Engineer: The surface this nanobody covers is a largely acidic patch of helices, loops and strand on a Knr4/Smi1-like domain-containing protein from the Terrabacteria group.

The target is MSPLHNIVTGNPPASEHDILLIEQTMAIHLPQEYKNVLKEANGFALTNGVLIYGTEEIMERNETWEVSEYAKGYVAIGDDGGGMVFLMALEKEACQVFVVDVGDMNPQHAILVSSQLNRWLQEG

The starting binder is QLQLVESGGGLVQAGGSLRLSCTASGSTGPMGWFRQGPGKEREFVAYINSRGGNTYYADSVKGRFTISRDNAKNTLYLQMNSLKSEDTAVYYCAARGPGEYKFRVWGKGTRVTVSS

Backbone model:
């Protein structure tokens, strides 16, 4: 896997067990591209101020946003510290990243920020 | 018909504290605090989920502000500590009803002025 370029801070890689456990606990299947990112760093901050959740944060953060209620069919994978939340569809092959405002979590109002997660993380 | 009424704003010296309250006329989903400073766009301050167990803060207030709620009283709180002149703003309470995607209900706001 390519190293992540724009990281300010990052946690050690997630194990396969950490990822499987969080999927079971949340009763979801995370996008494979996001799981691949977790195996590089299990949560991290980007130089542009975006925080990407690791396995120790993602459940609590999705509970915070109540994503299963207010953005059904998606999972929140990060935020910008200013009220913008980044979503990916709950599909194994999903790679697109969308953004919503906490004030309007409707996925139909989401804005596409990148066609591919790994490209977005490299370009910031 | 849901209504939100903020209170607790006022004038305070830098380094001081204030507690804001927001009383809802009925039960709500997630709630938040937003603020609008002079000449600025309204910005996010803090968010709390429906049950009150999970919170999220803007980076500019993290460590200084604490959001909480008492659902038995339909009341949202914002404890503001270590206040800075940059915190001067009208603070708005906002709420989302069950199943609503958007914050539809907003209070009229309460003014906080932090003097240096």
């Amino acid at each position: 896997m390519s190293p992540l370029h724009n990281i300010v801070t990052g946690n050690p890689p997630a194990s396969e067990h950490d990822i499987l456990l969080i999927e079971q606990t949340m009763a979801i299947h995370l996008p494979q591209e996001y799981k691949n990112v977790l195996k590089e760093a299990n949560g991290f901050a980007l130089t542009n101020g975006v925080l990407i959740y690791g396995t120790e944060e993602i459940m609590e953060r999705n509970e915070t946003w109540e994503v299963s209620e207010y953005a059904k069919g998606y999972v929140a994978i990060g935020d910008d510290g200013g009220g913008m939340v980044f979503l990916m569809a709950l599909e194994k092959e999903a790679c697109q990243v969308f953004v919503v405002d906490v004030g309007d979590m409707n996925p139909q109002h989401a804005i596409l920020v990148s066609s591919q997660l790994n490209r977005w993380l490299q370009e910031g | 018909q849901l209504q939100l009424v903020e209170s607790g704003g006022g004038l305070v010296q830098a380094g001081g504290s204030l507690r804001l309250s927001c009383t809802a006329s009925g039960s709500t989903g997630p709630m938040g605090w937003f603020r609008q400073g002079p000449g600025k766009e309204r910005e996010f301050v803090a968010y709390i989920n429906s049950r009150g167990g999970n919170t999220y803060y803007a980076d500019s207030v993290k460590g200084r502000f604490t959001i909480s709620r008492d659902n038995a009283k339909n009341t949202l709180y914002l404890q503001m500590n270590s206040l800075k002149s940059e915190d001067t703003a009208v603070y708005y309470c906002a709420a989302r009803g069950p199943g609503e995607y958007k914050f539809r209900v907003w209070g009229k706001g309460t003014r906080v002025t932090v003097s240096s």

Analyst: Every structure and binding effect we discuss is computed, not measured. Numbering runs sequentially along each chain, without an antibody scheme.

Engineer: The first round gives the binder serine in place of Thr55 and histidine in place of Tyr101. Favourable or unfavourable?

Analyst: Favourable, by prediction, so this becomes the working design. Ser55 gains a backbone hydrogen bond to target Arg61. His101 keeps the backbone pairing with target Met105 and trades some packing for a bond to target Tyr70's backbone. Either new bond could contribute.

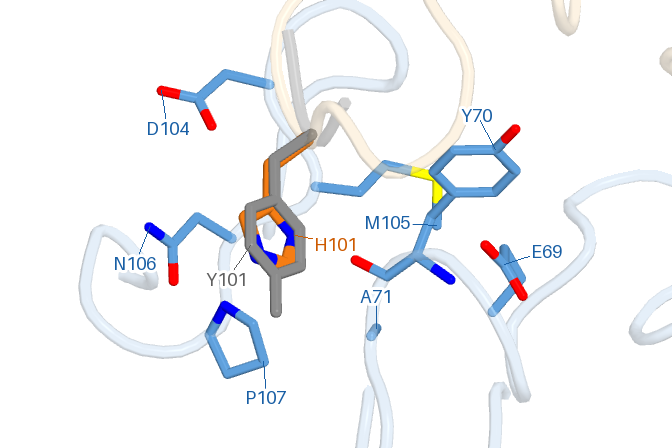
Histidine (orange) in place of Tyr101 (gray), with target Tyr70, Met105 and Asn106 (blue). Only one of the repeated predictions is pictured each time, with dashes for its possible hydrogen bonds; the text goes by what most predictions agree on, which may be fewer bonds.

Engineer: Are tyrosine in place of Asn54 and lysine in place of Arg96 likely to make it stickier?

Analyst: Yes, likely stickier, and both carry forward. Tyr54 exchanges a hydrogen bond for broader packing along target Glu60, Glu63 and Thr64, a helical face that may suit a flat ring. Lys96 still bonds to target Val102's backbone, and binder Gly99 gains a backbone bond to target Tyr70.

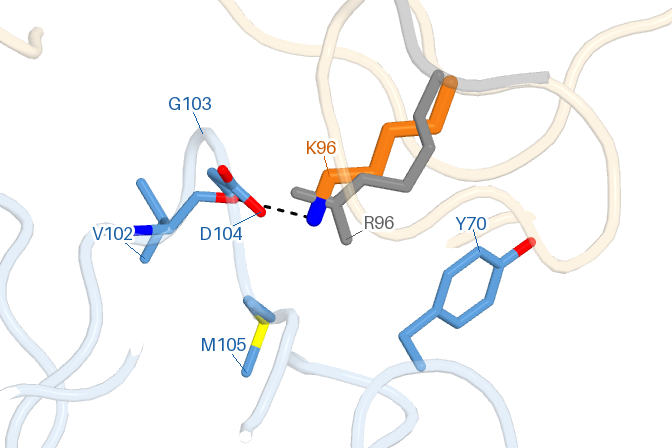
Lysine in place of Arg96, with target Tyr70 and Val102.

Engineer: With histidine in place of both Ser55 and Tyr56, how well does it bind?

Analyst: Probably far less well. His55 and His56 both bond to target Arg61, but position 56 loses its hydrogen bond to target Asp79 and its contact with Gly81. The shorter ring may lack the reach.

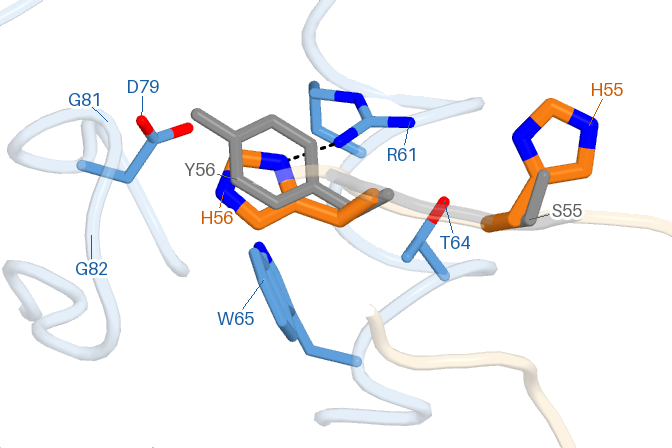
Histidine in place of Ser55 and Tyr56, with target Arg61 and Asp79.

Engineer: Is binding predicted to strengthen with arginine in place of Lys96 and tyrosine in place of His101?

Analyst: No, it appears weaker. Arginine makes the same contacts as lysine, but binder positions 99 and 101 both lose hydrogen bonds to target Tyr70, suggesting those bonds are useful.

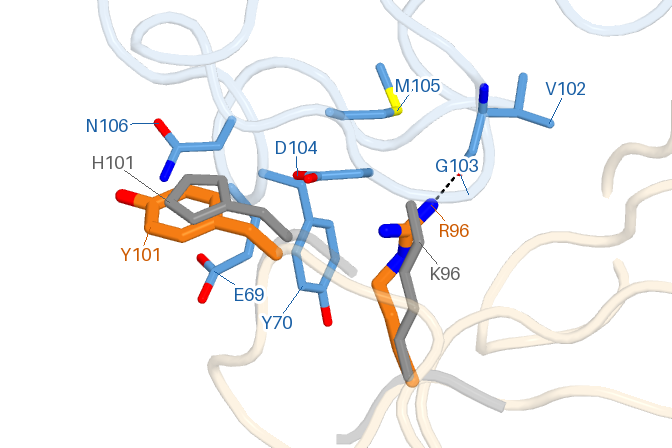
Arginine in place of Lys96 and tyrosine in place of His101, with target Tyr70 and Met105.

Engineer: Characterise the effect of asparagine in place of Tyr54 and glutamate in place of His101.

Analyst: Very unfavourable: predicted binding suffers badly. Asn54 bonds to target Glu60 but covers less helix, and the same two bonds to target Tyr70 disappear. Glutamate may also be unwelcome on an acidic surface.

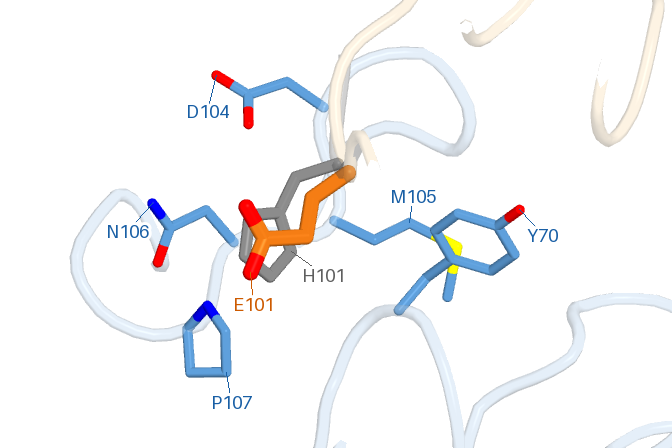
Glutamate in place of His101, with target Tyr70 and Asp104.

Engineer: Do arginine in place of Tyr56 and phenylalanine in place of His101 compromise binding?

Analyst: Yes, severely in the prediction. No reliable bound arrangement emerges, so contacts cannot explain it. Phenylalanine lacks histidine's hydrogen-bonding nitrogens, but this round cannot apportion blame.

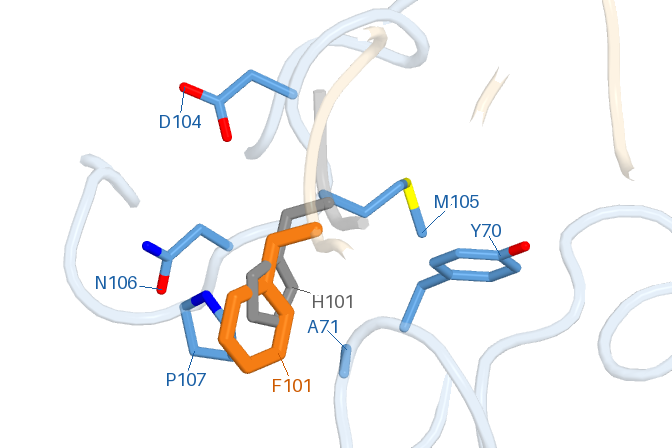
Phenylalanine in place of His101, with target Tyr70 and Asn106.

Engineer: Is leucine in place of Tyr47, with arginine in place of Tyr54, favourable or unfavourable?

Analyst: Strongly unfavourable, as modelled. Arg54 forms a salt bridge with target Glu63, but Leu47 loses target Trp65 and Val102, keeping only Thr64. That lost hydrophobic packing plausibly outweighs the new charge pair.

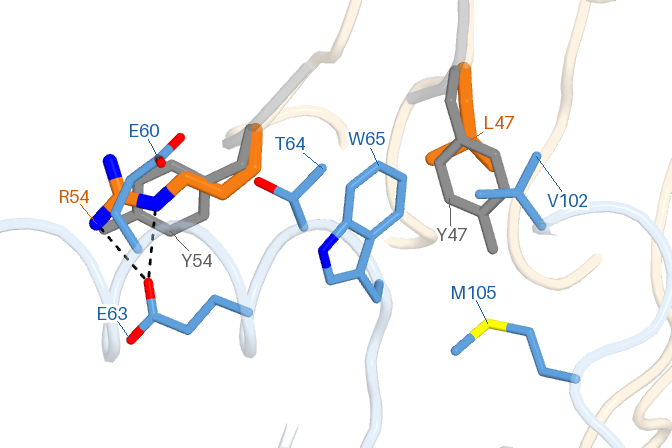
Leucine in place of Tyr47 and arginine in place of Tyr54, with target Glu63, Trp65 and Val102.

Engineer: Would threonine in place of Ser55 and leucine in place of Pro98 make it stickier?

Analyst: No, likely less sticky. Thr55 makes a backbone bond to target Arg61, and position 98 only grazes the target either way. The contacts leave the decline unexplained.

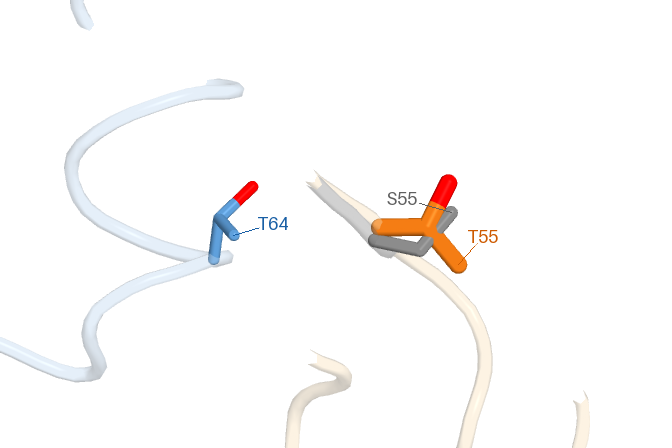
Threonine in place of Ser55, with target Thr64.

Engineer: How does it bind with threonine in place of Ser50 and glutamine in place of Gly97?

Analyst: Probably better than before, and both join the working design. Thr50 keeps serine's backbone and hydroxyl bonds to target Glu66, while Gln97, like glycine, just brushes target Tyr70. Nothing there accounts for the gain.

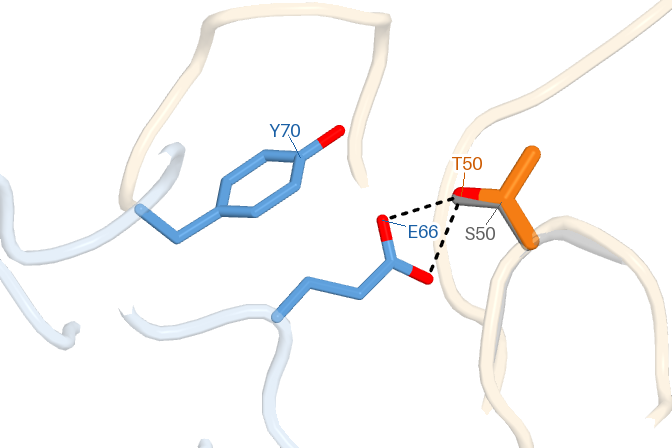
Threonine in place of Ser50, with target Glu66 and Tyr70.

Engineer: Does it bind more strongly with aspartate in place of His101 and serine in place of Lys102?

Analyst: No, it is predicted to bind far more weakly. Despite new hydrogen bonds, including to target Asn106 and Asp104, position 101 loses its bond to target Tyr70. It also puts negative charge near target Asp104 just as the neighbouring lysine's positive charge goes, so repulsion is plausible.

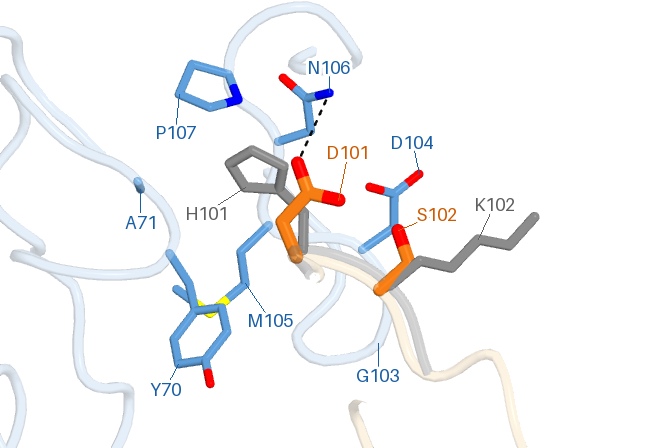
Aspartate in place of His101 and serine in place of Lys102, with target Asp104 and Asn106.

Engineer: What is the effect of asparagine in place of Pro30 and glutamate in place of His101?

Analyst: Unfavourable: computed binding drops sharply. In the working design, Pro30 rests against target Tyr70 and His101 bonds to that residue's backbone. The variant cannot be placed reliably, so its contacts are unknown.

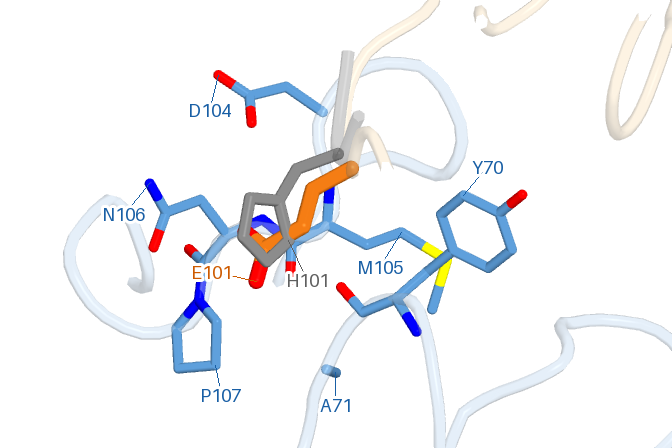
Glutamate in place of His101, overlaid on the earlier design's pose, with target Tyr70 and Asp104.

Engineer: Do histidine in place of Tyr54 and threonine in place of Ser55 compromise binding?

Analyst: Yes, they are expected to. His54 touches the same helix residues and adds a bond to target Glu63, while binder Asn49 loses its bond to that residue's backbone. Position 55 keeps its backbone bond. These exchanges offer no clear cause.

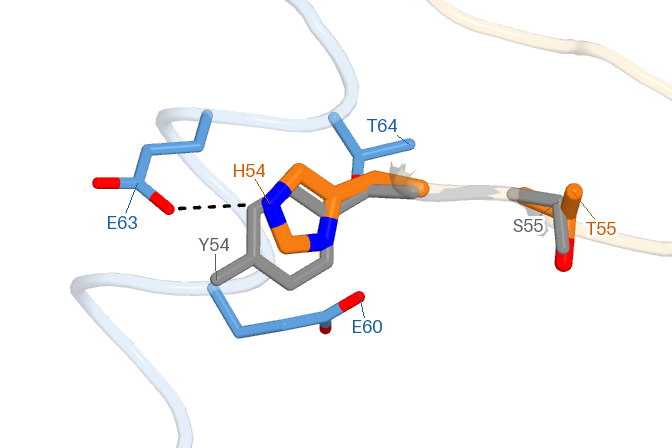
Histidine in place of Tyr54 and threonine in place of Ser55, with target Glu60, Glu63 and Thr64.

Engineer: And arginine in place of Tyr56 with aspartate in place of Glu100: favourable or unfavourable?

Analyst: Favourable in the prediction, and both are kept. Arg56 forms a salt bridge with target Asp79 and still lies against Trp65, apparently tolerating the like charge of target Arg61. Position 100 stays marginal. The bridge may explain the gain, and the earlier setback with Arg56 now points toward its partner, Phe101, though the backgrounds differ.

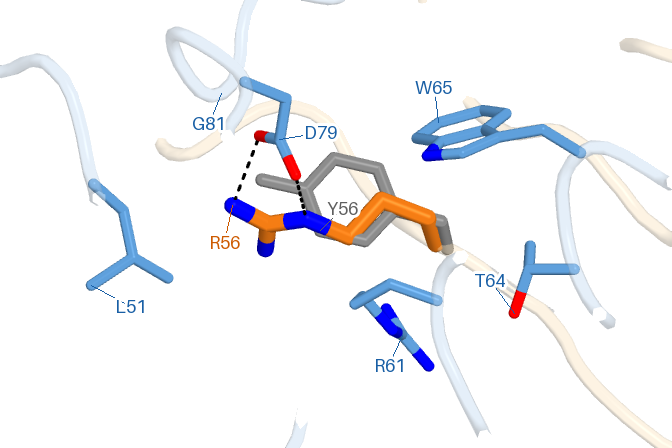
Arginine in place of Tyr56, with target Arg61, Trp65 and Asp79.

Engineer: Are lysine in place of Pro30 and asparagine in place of Phe103 likely to make it stickier?

Analyst: No, likely much less sticky, with no dependable model of the complex. The original residues sit against target Tyr70 and Gly103 respectively, and polar replacements may serve those spots poorly.

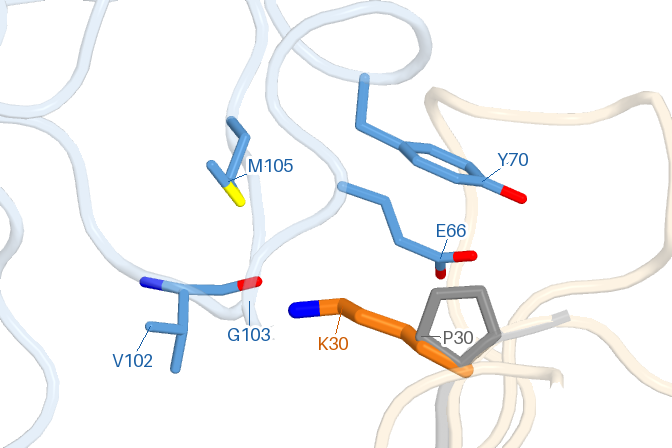
Lysine in place of Pro30, overlaid on the earlier design's pose, with target Glu66 and Tyr70.

Engineer: After valine in place of Tyr47 and asparagine in place of Tyr54, how well does it bind?

Analyst: Probably far less well. Val47 loses target Thr64, and binder Gly99 loses its bonds to target Glu69 and Tyr70. Asn54 still contacts the helix, but two smaller side chains may seat the binder differently.

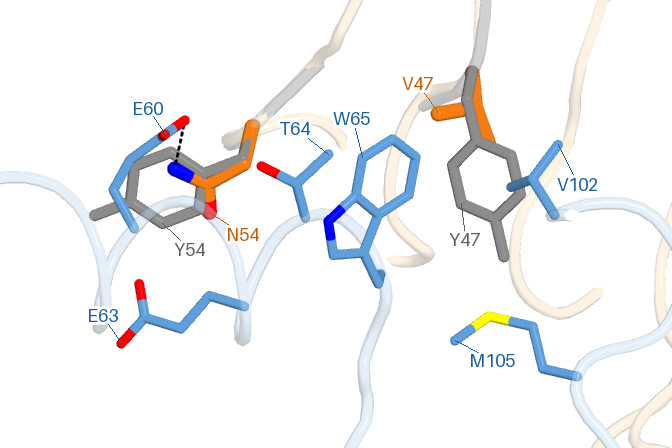
Valine in place of Tyr47 and asparagine in place of Tyr54, with target Glu60, Thr64 and Trp65.

Engineer: Is stronger binding predicted for leucine in place of Pro30 and asparagine in place of Lys96?

Analyst: No, it appears far weaker, and its placement is uncertain. Both original residues touch target Tyr70, and asparagine may be too short to reproduce lysine's bond to target Val102.

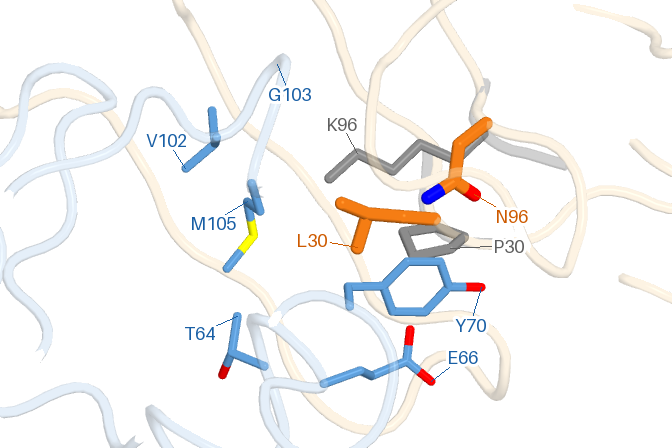
Leucine in place of Pro30 and asparagine in place of Lys96, overlaid on the earlier design's pose, with target Tyr70 and Val102.

Engineer: Characterise glycine in place of Tyr54 with leucine in place of Lys96.

Analyst: Very unfavourable: modelled binding falls steeply. Glycine gives up nearly all the helix packing. Leu96 still touches target Tyr70, but its side chain cannot hydrogen-bond to Val102. Binder Gly99 also loses both its bonds.

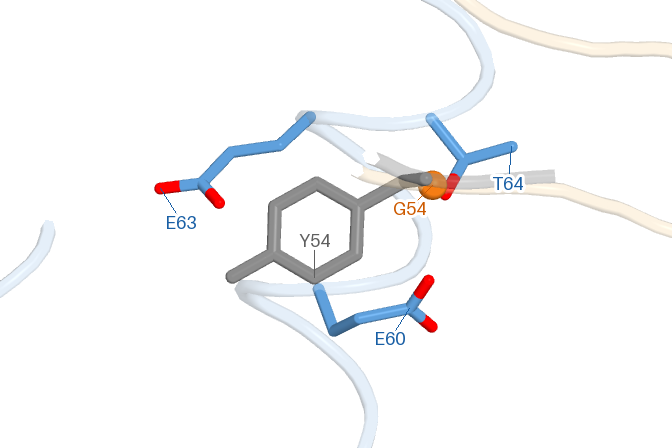
Glycine in place of Tyr54, with target Glu60, Glu63 and Thr64.

Engineer: Which design comes out best overall?

Analyst: The working design carrying Thr50, Tyr54, Ser55, Arg56, Lys96, Gln97, Asp100 and His101. It is predicted to bind far better than the start, with a confidently modelled interface.

Its sequence is QLQLVESGGGLVQAGGSLRLSCTASGSTGPMGWFRQGPGKEREFVAYINTRGGYSRYADSVKGRFTISRDNAKNTLYLQMNSLKSEDTAVYYCAAKQPGDHKFRVWGKGTRVTVSS

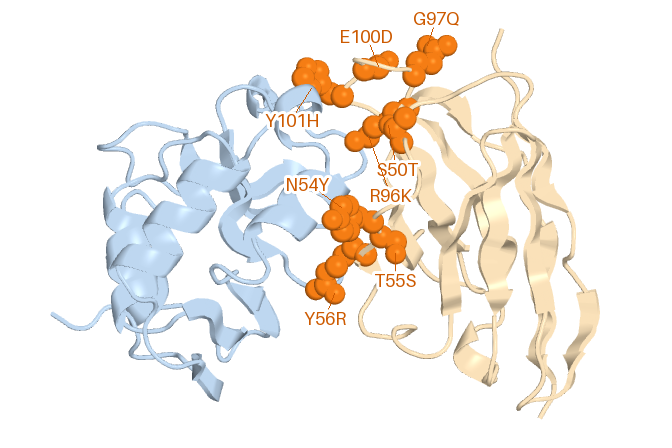
The final complex, target pale blue and binder pale orange, with side chains changed from the start as orange spheres.

Engineer: What does this target want from a binder?

Analyst: Substitutions come in pairs here, so individual preferences are inferences. The predictions favour large aromatics at binder positions 47 and 54, around target Thr64, and a long hydrogen-bond donor at 56, preferably arginine, reaching target Asp79. Around target Tyr70, they favour Pro30, Lys96, Gly99's backbone bonds and a compact polar ring at 101. Binder Phe44 adds packing, Thr50's hydroxyl meets target Glu66, and binder positions 59, 101 and 103 pair with the target's loop backbones.

They disfavour acids at 101 near target Asp104, smaller side chains at 47, 54 and 96, histidine at 56 and, less certainly, replacing Pro30 or Phe103. Extra hydrogen bonds do not appear to compensate for lost packing or a carboxylate placed beside the target's own.